User: The target is a transglycosylase SLT domain-containing protein.

Target sequence: MPLARLLCLNWCRLAAALLLVASSVAAHAASGDCFEQAGTYQGVNPTVLRAIVWFESKGDAGAIHRNADGSVDIGQAQINSIHFGTLARYGVPRHALTDACVNVFVAAWLLKQKMVRHGNTWRAIGAYHSETPAHRDAYARSIQRVLMSWGELRADR

Starting minibinder: MDFEEKEDTAFLRQAYFLARFRETGDEEDVEKFVENAEEFIEKIVEELKETGDPEDRKEYKEALKRALSFLKSFLGEGFDSEDYEELLELLDE

In silico complex, binder last:
């Protein structure tokens, strides 16, 4: 079967089912776990993503913080405005960052980039916040403390 | 646009279109979610047909599995696994 015909048939069938699926998609989106979805896709630990969100904003999707350098952090994972240009190119406008799920997907994407650069290590998690060694390492320790308080990380780590 | 950039774009846009649907209730946003996923799947399949390198083929097949699993997780009972299993079988040719 030709690939183009298969893809066209899939599109047509999915489009035809769209009216029946609209309420199902809404129900799944409402009940879905964005941390698991984004983390599993990117290969980053969903529990670490939850710890980052807790540390940054305690889950406040509307959180906005202005930094001393004039940049802005938005949403539950405090996504920095340095990324807004790239996100816009990828079709994600800055106002979408106050959506709890969009914010977590962006955080997972950013953490994946740090894991590519630093390996799957605490250094990568610290680098989510800062590449400056002192700030990086302090941030990693803060995330470790959150995970330990949840029983997700042993204290001897 | 290279493959990694296409995957990043597809990943981020899926979350955005679902967020729009939650806000608007507009079925056009679900259509965009599906279209975005199918465009990326088409790119994966094109790359698979053009490469013979077993390592590259393995990576593209894993990307296809991620994309289909992600689409299934959002479509639920609306996901017709027969259509997507046929796509996976085509890629094993």
């Amino acid at each position: 079967m030709p690939l183009a015909r298969l893809l066209c048939l899939n599109w047509c069938r999915l489009a035809a089912a769209l009216l029946l699926v609209a309420s199902s998609v809404a129900a799944h989106a409402a009940s879905g776990d964005c941390f698991e979805q984004a983390g599993t896709y990117q290969g980053v630990n969903p529990t670490v993503l939850r710890a980052i969100v807790w540390f940054e904003s305690k889950g406040d999707a509307g959180a906005i913080h202005r930094n001393a350098d004039g940049s802005v952090d938005i949403g539950q994972a405090q996504i920095n405005s340095i990324h807004f240009g790239t996100l816009a190119r990828y079709g994600v406008p800055r106002h979408a960052l106050t959506d709890a799920c969009v914010n977590v997907f962006v955080a997972a994407w950013l953490l994946k980039q740090k894991m590519v650069r630093h390996g799957n290590t605490w250094r990568a998690i610290g680098a989510y916040h800062s590449e400056t060694p002192a700030h990086r390492d302090a941030y990693a320790r803060s995330i470790q403390r959150v995970l330990m308080s949840w029983g997700e990380l042993r204290a001897d780590r | 646009m290279d493959f990694e950039e296409k995957e990043d774009t597809a990943f981020l846009r899926q979350a955005y279109f679902l967020a729009r649907f939650r806000e608007t209730g507009d079925e056009e946003d679900v259509e965009k979610f599906v279209e975005n996923a199918e465009e990326f799947i088409e790119k994966i399949v094109e790359e698979l047909k053009e490469t013979g390198d077993p390592e590259d083929r393995k990576e593209y097949k894993e990307a296809l599995k991620r994309a289909l699993s992600f689409l299934k997780s959002f479509l639920g009972e609306g996901f017709d696994s027969e259509d997507y299993e046929e796509l996976l079988e085509l890629l094993d040719e």

All structures and binding effects here are computational predictions, with no experimental measurements behind them.

What does F11H/L12M do? In the binder's first helix, F11 touches target A38, Y41, Q42 and F105, while L12 meets target Y90, V106 and W109.

Advisor: It underperforms the starting design in silico by a wide margin. No reliable binding arrangement emerges. A more polar histidine may suit this aromatic patch poorly, though methionine could also be responsible.

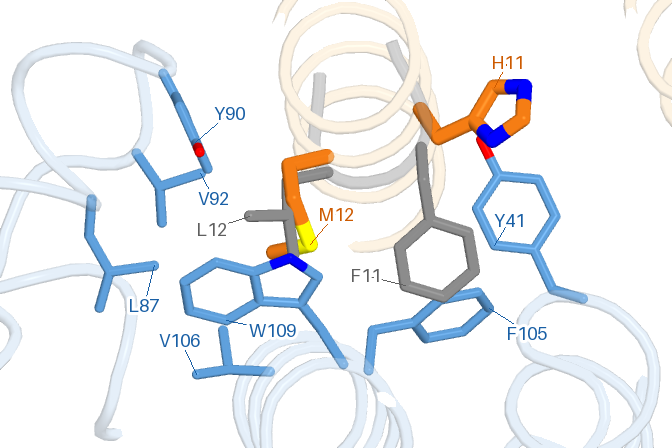
F11H/L12M near target Y41, Y90, F105 and W109, with old side chains gray, new ones orange and target residues blue. In every panel, a dashed line is a polar contact in that particular model; only those that persist from model to model count as bonds in the text.

User: What about L12Y/R13G? Binder R13, like L12, rests against target Y90, and it also hydrogen-bonds to that residue's backbone.

Advisor: This variant also badly underperforms in silico, with no dependable placement on the target. Tyrosine may crowd the leucine's site, while glycine removes the arginine side chain and could loosen the helix.

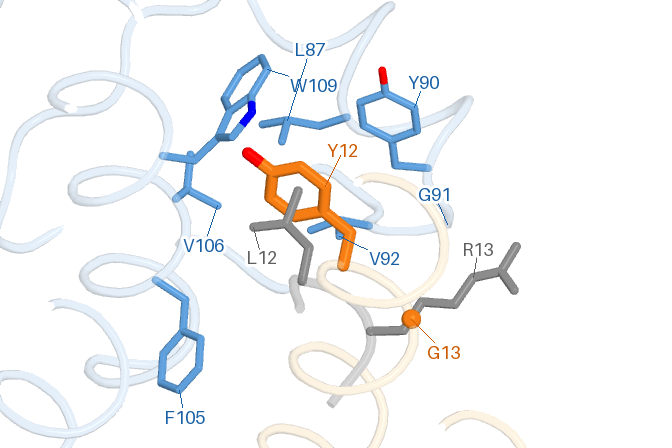
L12Y/R13G beside target Y90, V106 and W109.

User: And L71E? This leucine in the binder's third helix has no lasting target contact.

Advisor: L71E outperforms the start in silico and becomes the current lead. The glutamate also stays off the target, but nearby binder S73 gains a backbone hydrogen bond with target Q37. The benefit is probably indirect.

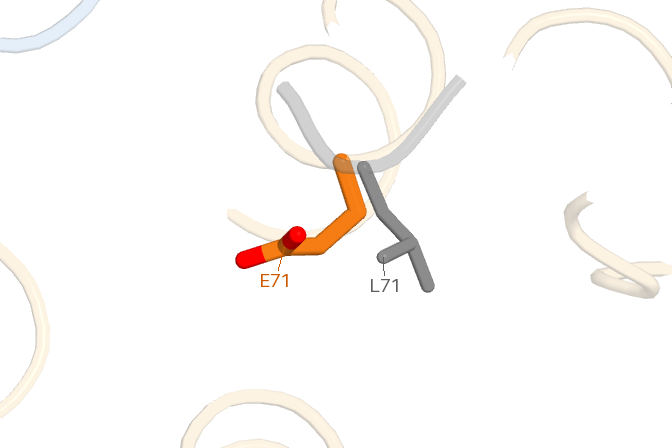
L71E, with no target residue close enough to be drawn.

User: How does L12F/G52D fare? L12 sits against target Y90, V106 and W109, while G52 lies in a binder loop without contacting the target.

Advisor: It underperforms the current lead in silico. F12 additionally reaches target L87, V92 and F105, and D52 engages nothing. However, binder E7 loses its packing against target Y41, T9 leaves target Y90, and binder R13 loses its hydrogen bond. The larger ring may displace its neighbours.

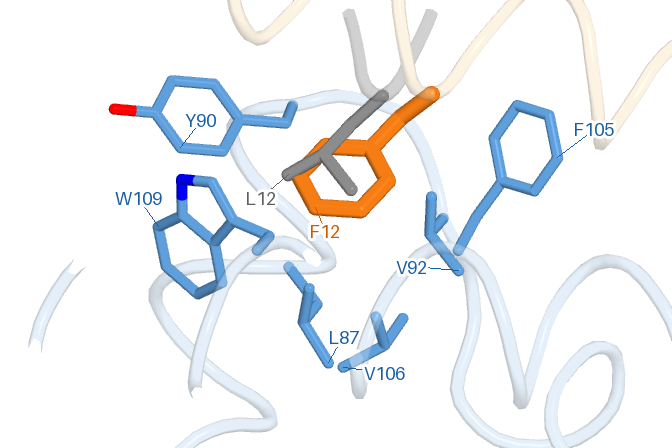
L12F among target L87, Y90, V92, F105, V106 and W109.

User: What happens with D8P/F11M? Binder D8 touches target Y90 and hydrogen-bonds to W109, and F11 spans target A38, Y41, Q42 and F105.

Advisor: In silico, the pair underperforms heavily, and the binder repositions. P8 only touches target W109, without the hydrogen bond, and M11 keeps just Y41 and F105. Proline may distort the helix, and methionine probably covers less surface than the ring.

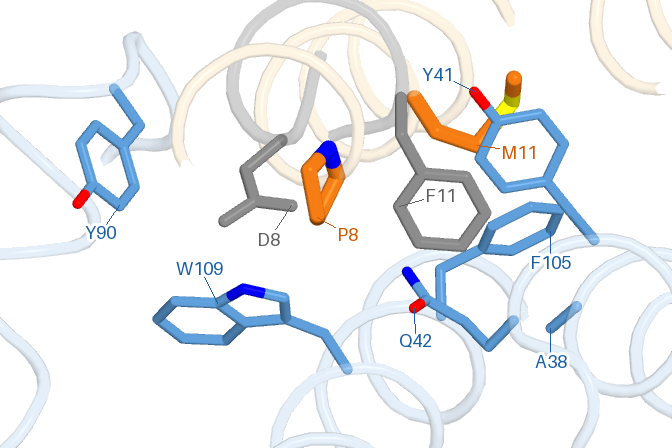
D8P/F11M near target Y41, Y90, F105 and W109.

User: Consider S73Q/F74I, in the third helix. S73 has that backbone bond with target Q37, while F74 contacts target Q37 and F105 and shares a backbone hydrogen bond with H28.

Advisor: The variant underperforms by a large margin in silico. Both new residues touch target Q37, but those hydrogen bonds and the F105 contact disappear as the binder moves. Branched isoleucine may be a poor substitute for a flat ring, although glutamine's part is unresolved.

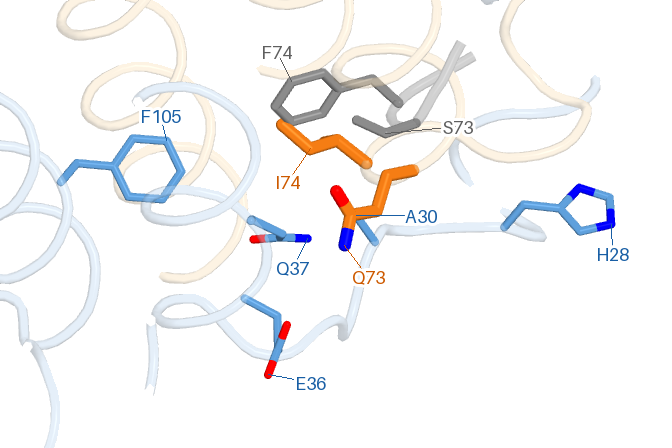
S73Q/F74I near target H28, Q37 and F105.

User: And E5K/L75E? Binder E5 touches target Y90, while L75 lies against target V21 and has a backbone hydrogen bond with S24.

Advisor: Together they underperform in silico. K5 only grazes target Y90, E75 disengages, and the displaced binder loses the salt bridge from its R22 to target D99. A charge facing the nonpolar V21 is one plausible cause.

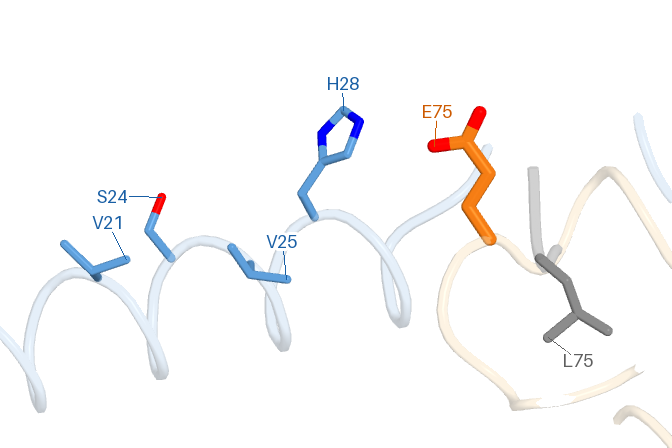
L75E near target V21, S24, V25 and H28.

User: What about T9K/F70L? Binder T9 touches target Y90, and F70 rests on target Y41 and F105.

Advisor: This pair outperforms the current lead in silico and is carried forward alongside L71E. Both positions keep their partners, and binder L12 now reaches target F105, although binder E5's contact and the backbone hydrogen bonds involving binder R13 and S73 are lost. The smaller leucine may let the first helix settle closer, but lysine could equally contribute.

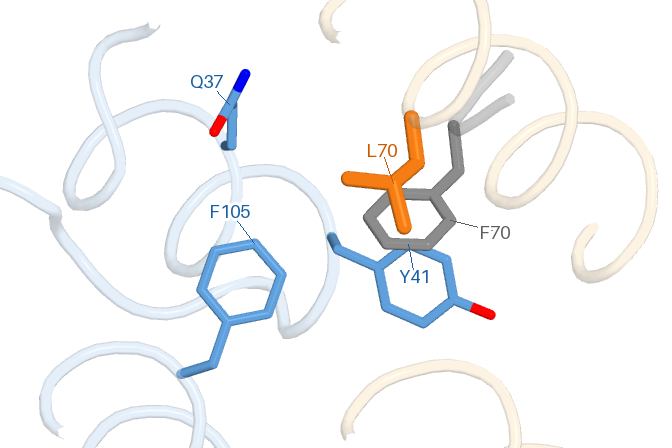
F70L beside target Q37, Y41 and F105.

User: How about F21H/Y84P? F21, in the binder's first helix, covers target V25 and A26, and Y84, in its fourth, hydrogen-bonds to target W11.

Advisor: That combination underperforms in silico. The binder sits differently, H21 retains only target A26, and P84 loses hold of W11. Histidine probably suits the nonpolar patch less well, and proline may disrupt the fourth helix.

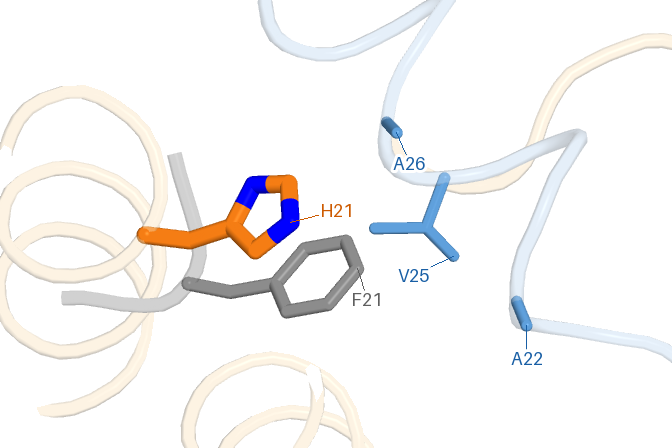
F21H near target A22, V25 and A26.

User: What does L12F/L70F do? Binder L12 now contacts target Y90, F105, V106 and W109, and L70 meets Y41 and F105.

Advisor: It sharply underperforms in silico. F70 keeps the same partners, while F12 gains target L87 and V92 but loses F105. The binder shifts, parting its A15 from target V102 and breaking the salt bridge to target D99. The added bulk may prevent close seating.

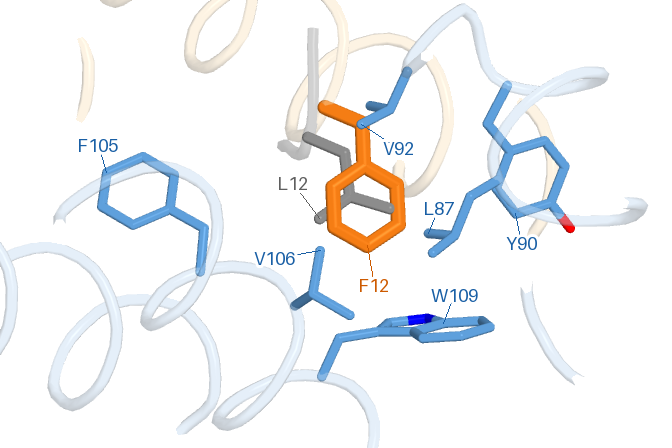
L12F among target L87, Y90, V92, F105, V106 and W109.

User: And D8M/E27S? Binder D8 touches target Y90 and hydrogen-bonds to W109, while E27, in the second helix, just brushes target L18.

Advisor: The result is about level in silico, so the current lead stays. M8 touches only target W109, and S27 makes no stable contact. The aspartate's hydrogen bond seems dispensable, perhaps because methionine compensates by lying against the tryptophan.

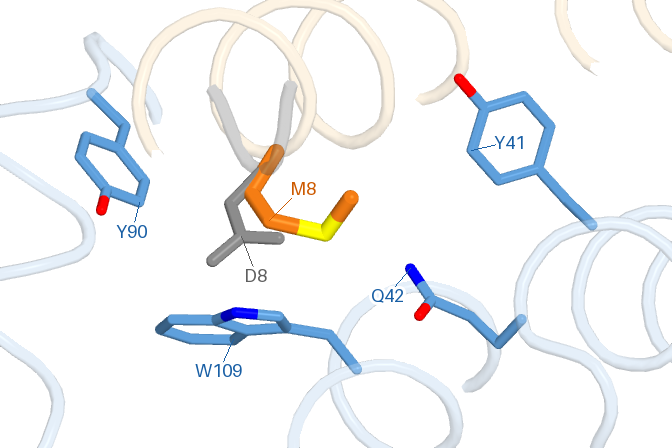
D8M near target Y41, Q42, Y90 and W109.

User: What about F11N/L12S? These binder residues cover the target surface around Y41, Y90, F105 and W109.

Advisor: They underperform severely in silico, and no trustworthy complex is predicted. Small polar side chains probably cannot bury this hydrophobic surface.

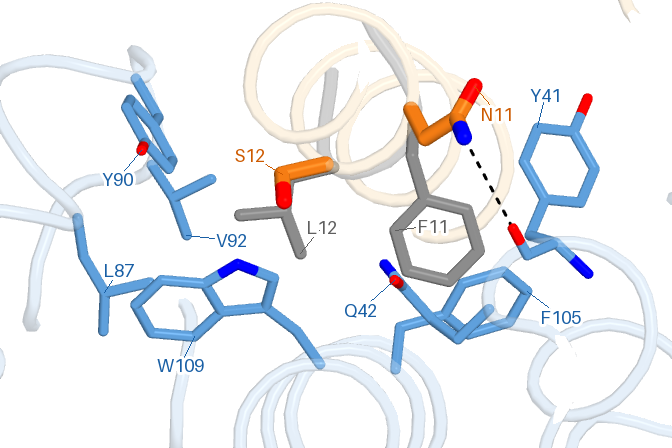
F11N/L12S near target Y41, Y90, F105 and W109.

User: How does F79Y fare? This binder loop residue has no persistent target contact.

Advisor: It roughly matches the current lead in silico and is not kept. Y79 skims target L20, and binder E38 gains a salt bridge with target R13, apparently to little effect.

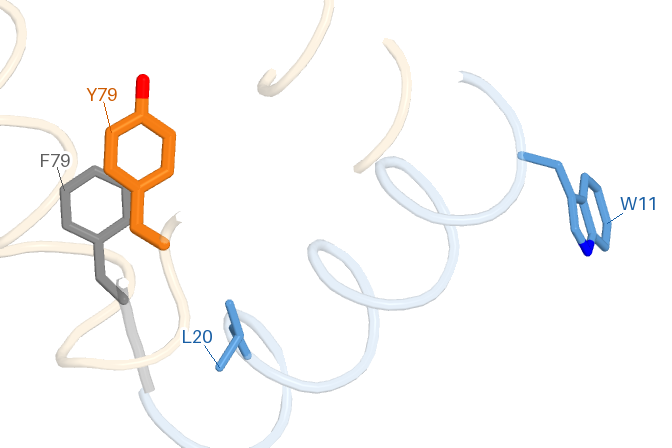
F79Y near target W11 and L20.

User: And F74Y? The binder's ring here contacts target Q37 and F105.

Advisor: In silico it is essentially a tie, leaving the current lead in place. Y74 keeps target Q37 but loses F105. That contact therefore seems expendable, and its loss alone is unlikely to explain S73Q/F74I.

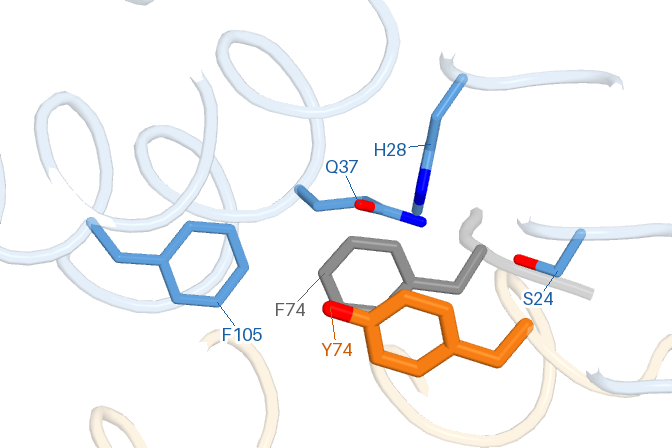
F74Y near target S24, H28, Q37 and F105.

User: What happens with A15G/E82R? A15, in the binder's first helix, nestles against target V102 and F105, while E82, in the fourth, makes no regular contact.

Advisor: The variant underperforms in silico. G15 hardly reaches either partner, and R82 stays unengaged. The binder moves, losing the salt bridge to target D99 and the contact between its L12 and target F105. Removing the methyl group probably leaves a gap and makes the helix more flexible.

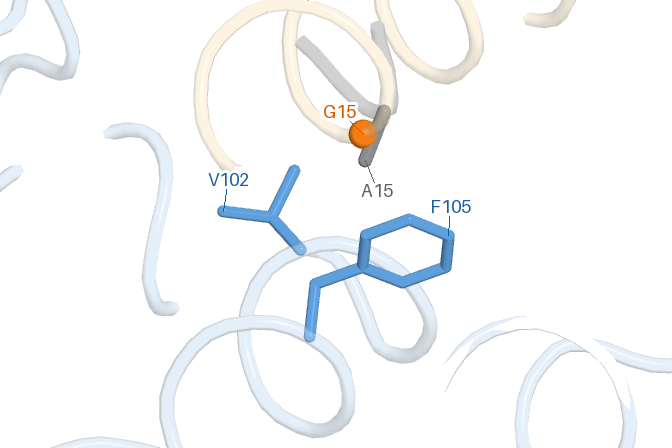
A15G facing target V102 and F105.

User: What about E42D? This residue in the binder's second helix has no consistent partner in the current lead.

Advisor: It performs much the same in silico and is not adopted. D42 brushes target W11, binder V34 meets target L14, and binder D80 forms a salt bridge with target R13. These outlying contacts seem to add little.

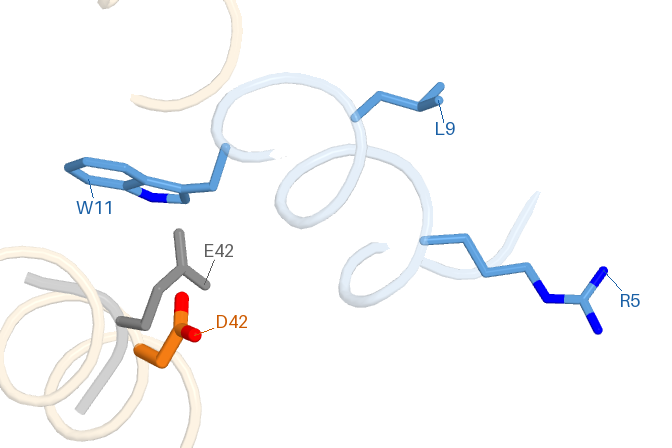
E42D near target R5, L9 and W11.

User: And L12M/R13Y? Both binder residues touch target Y90, with L12 also reaching F105, V106 and W109.

Advisor: This pair substantially underperforms in silico. As the binder shifts, M12 trades target F105 for L87, and Y13 moves from target Y90 to G91. Either change could be unseating the first helix.

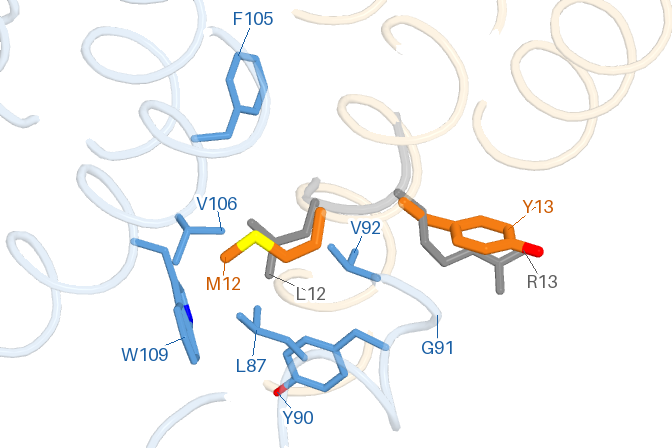
L12M/R13Y near target L87, Y90, G91, F105 and W109.

User: How does A15V/L70F do? Binder A15 touches target V102 and F105, and L70 touches Y41 and F105.

Advisor: It underperforms markedly in silico. Both positions keep their partners, but the binder is displaced, and its E7, D8 and F11 lose packing against target Y41, Y90 and A38, respectively. Larger side chains around target F105 may wedge the partners apart.

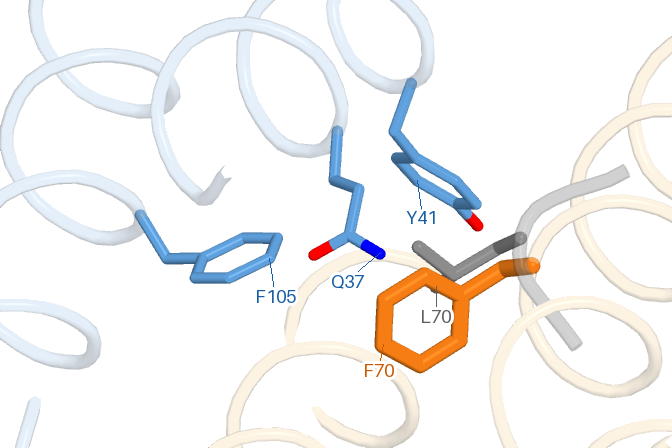
L70F beside target Q37, Y41 and F105.

User: Which design is best overall, and what does this target want?

Advisor: The best carries T9K/F70L/L71E. It outperforms the start in silico, and its interface is confidently predicted.

Final sequence: MDFEEKEDKAFLRQAYFLARFRETGDEEDVEKFVENAEEFIEKIVEELKETGDPEDRKEYKEALKRALSLEKSFLGEGFDSEDYEELLELLDE

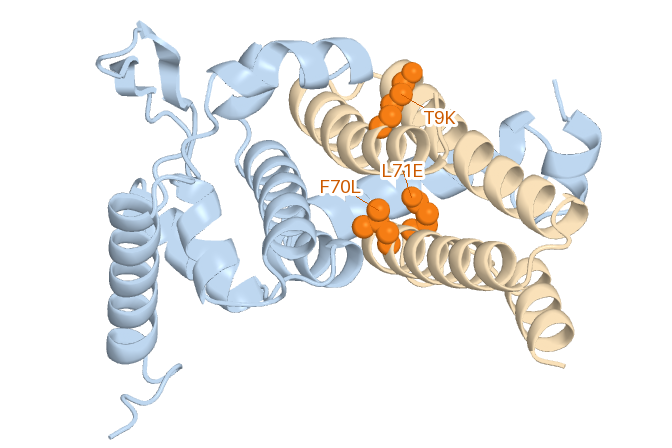
The final complex, with the target pale blue, the binder pale orange and side chains that differ from the start shown as orange spheres.

The predictions favor a first helix seated closely on the hydrophobic surface formed by target Y41, Y90, V102, F105, V106 and W109. They favor phenylalanine at binder position 11, leucine at 12 and alanine at 15. Every variant altering these underperforms, though each contains two changes, so individual blame remains uncertain.

Around that core, the preferred binder has leucine at 70, an aromatic ring at 74, nonpolar residues at 21 and 75, its R13 against target Y90, and its R22 paired with target D99. Lysine at 9 and glutamate at 71 are carried along, without a clear mechanism. Binder positions 8, 27, 42 and 79 tolerate some substitution, and extra peripheral salt bridges bring no evident gain.

The predictions argue against polar residues in the core, added bulk at 12, 15 or 70, and glycine or proline within the contacting helices.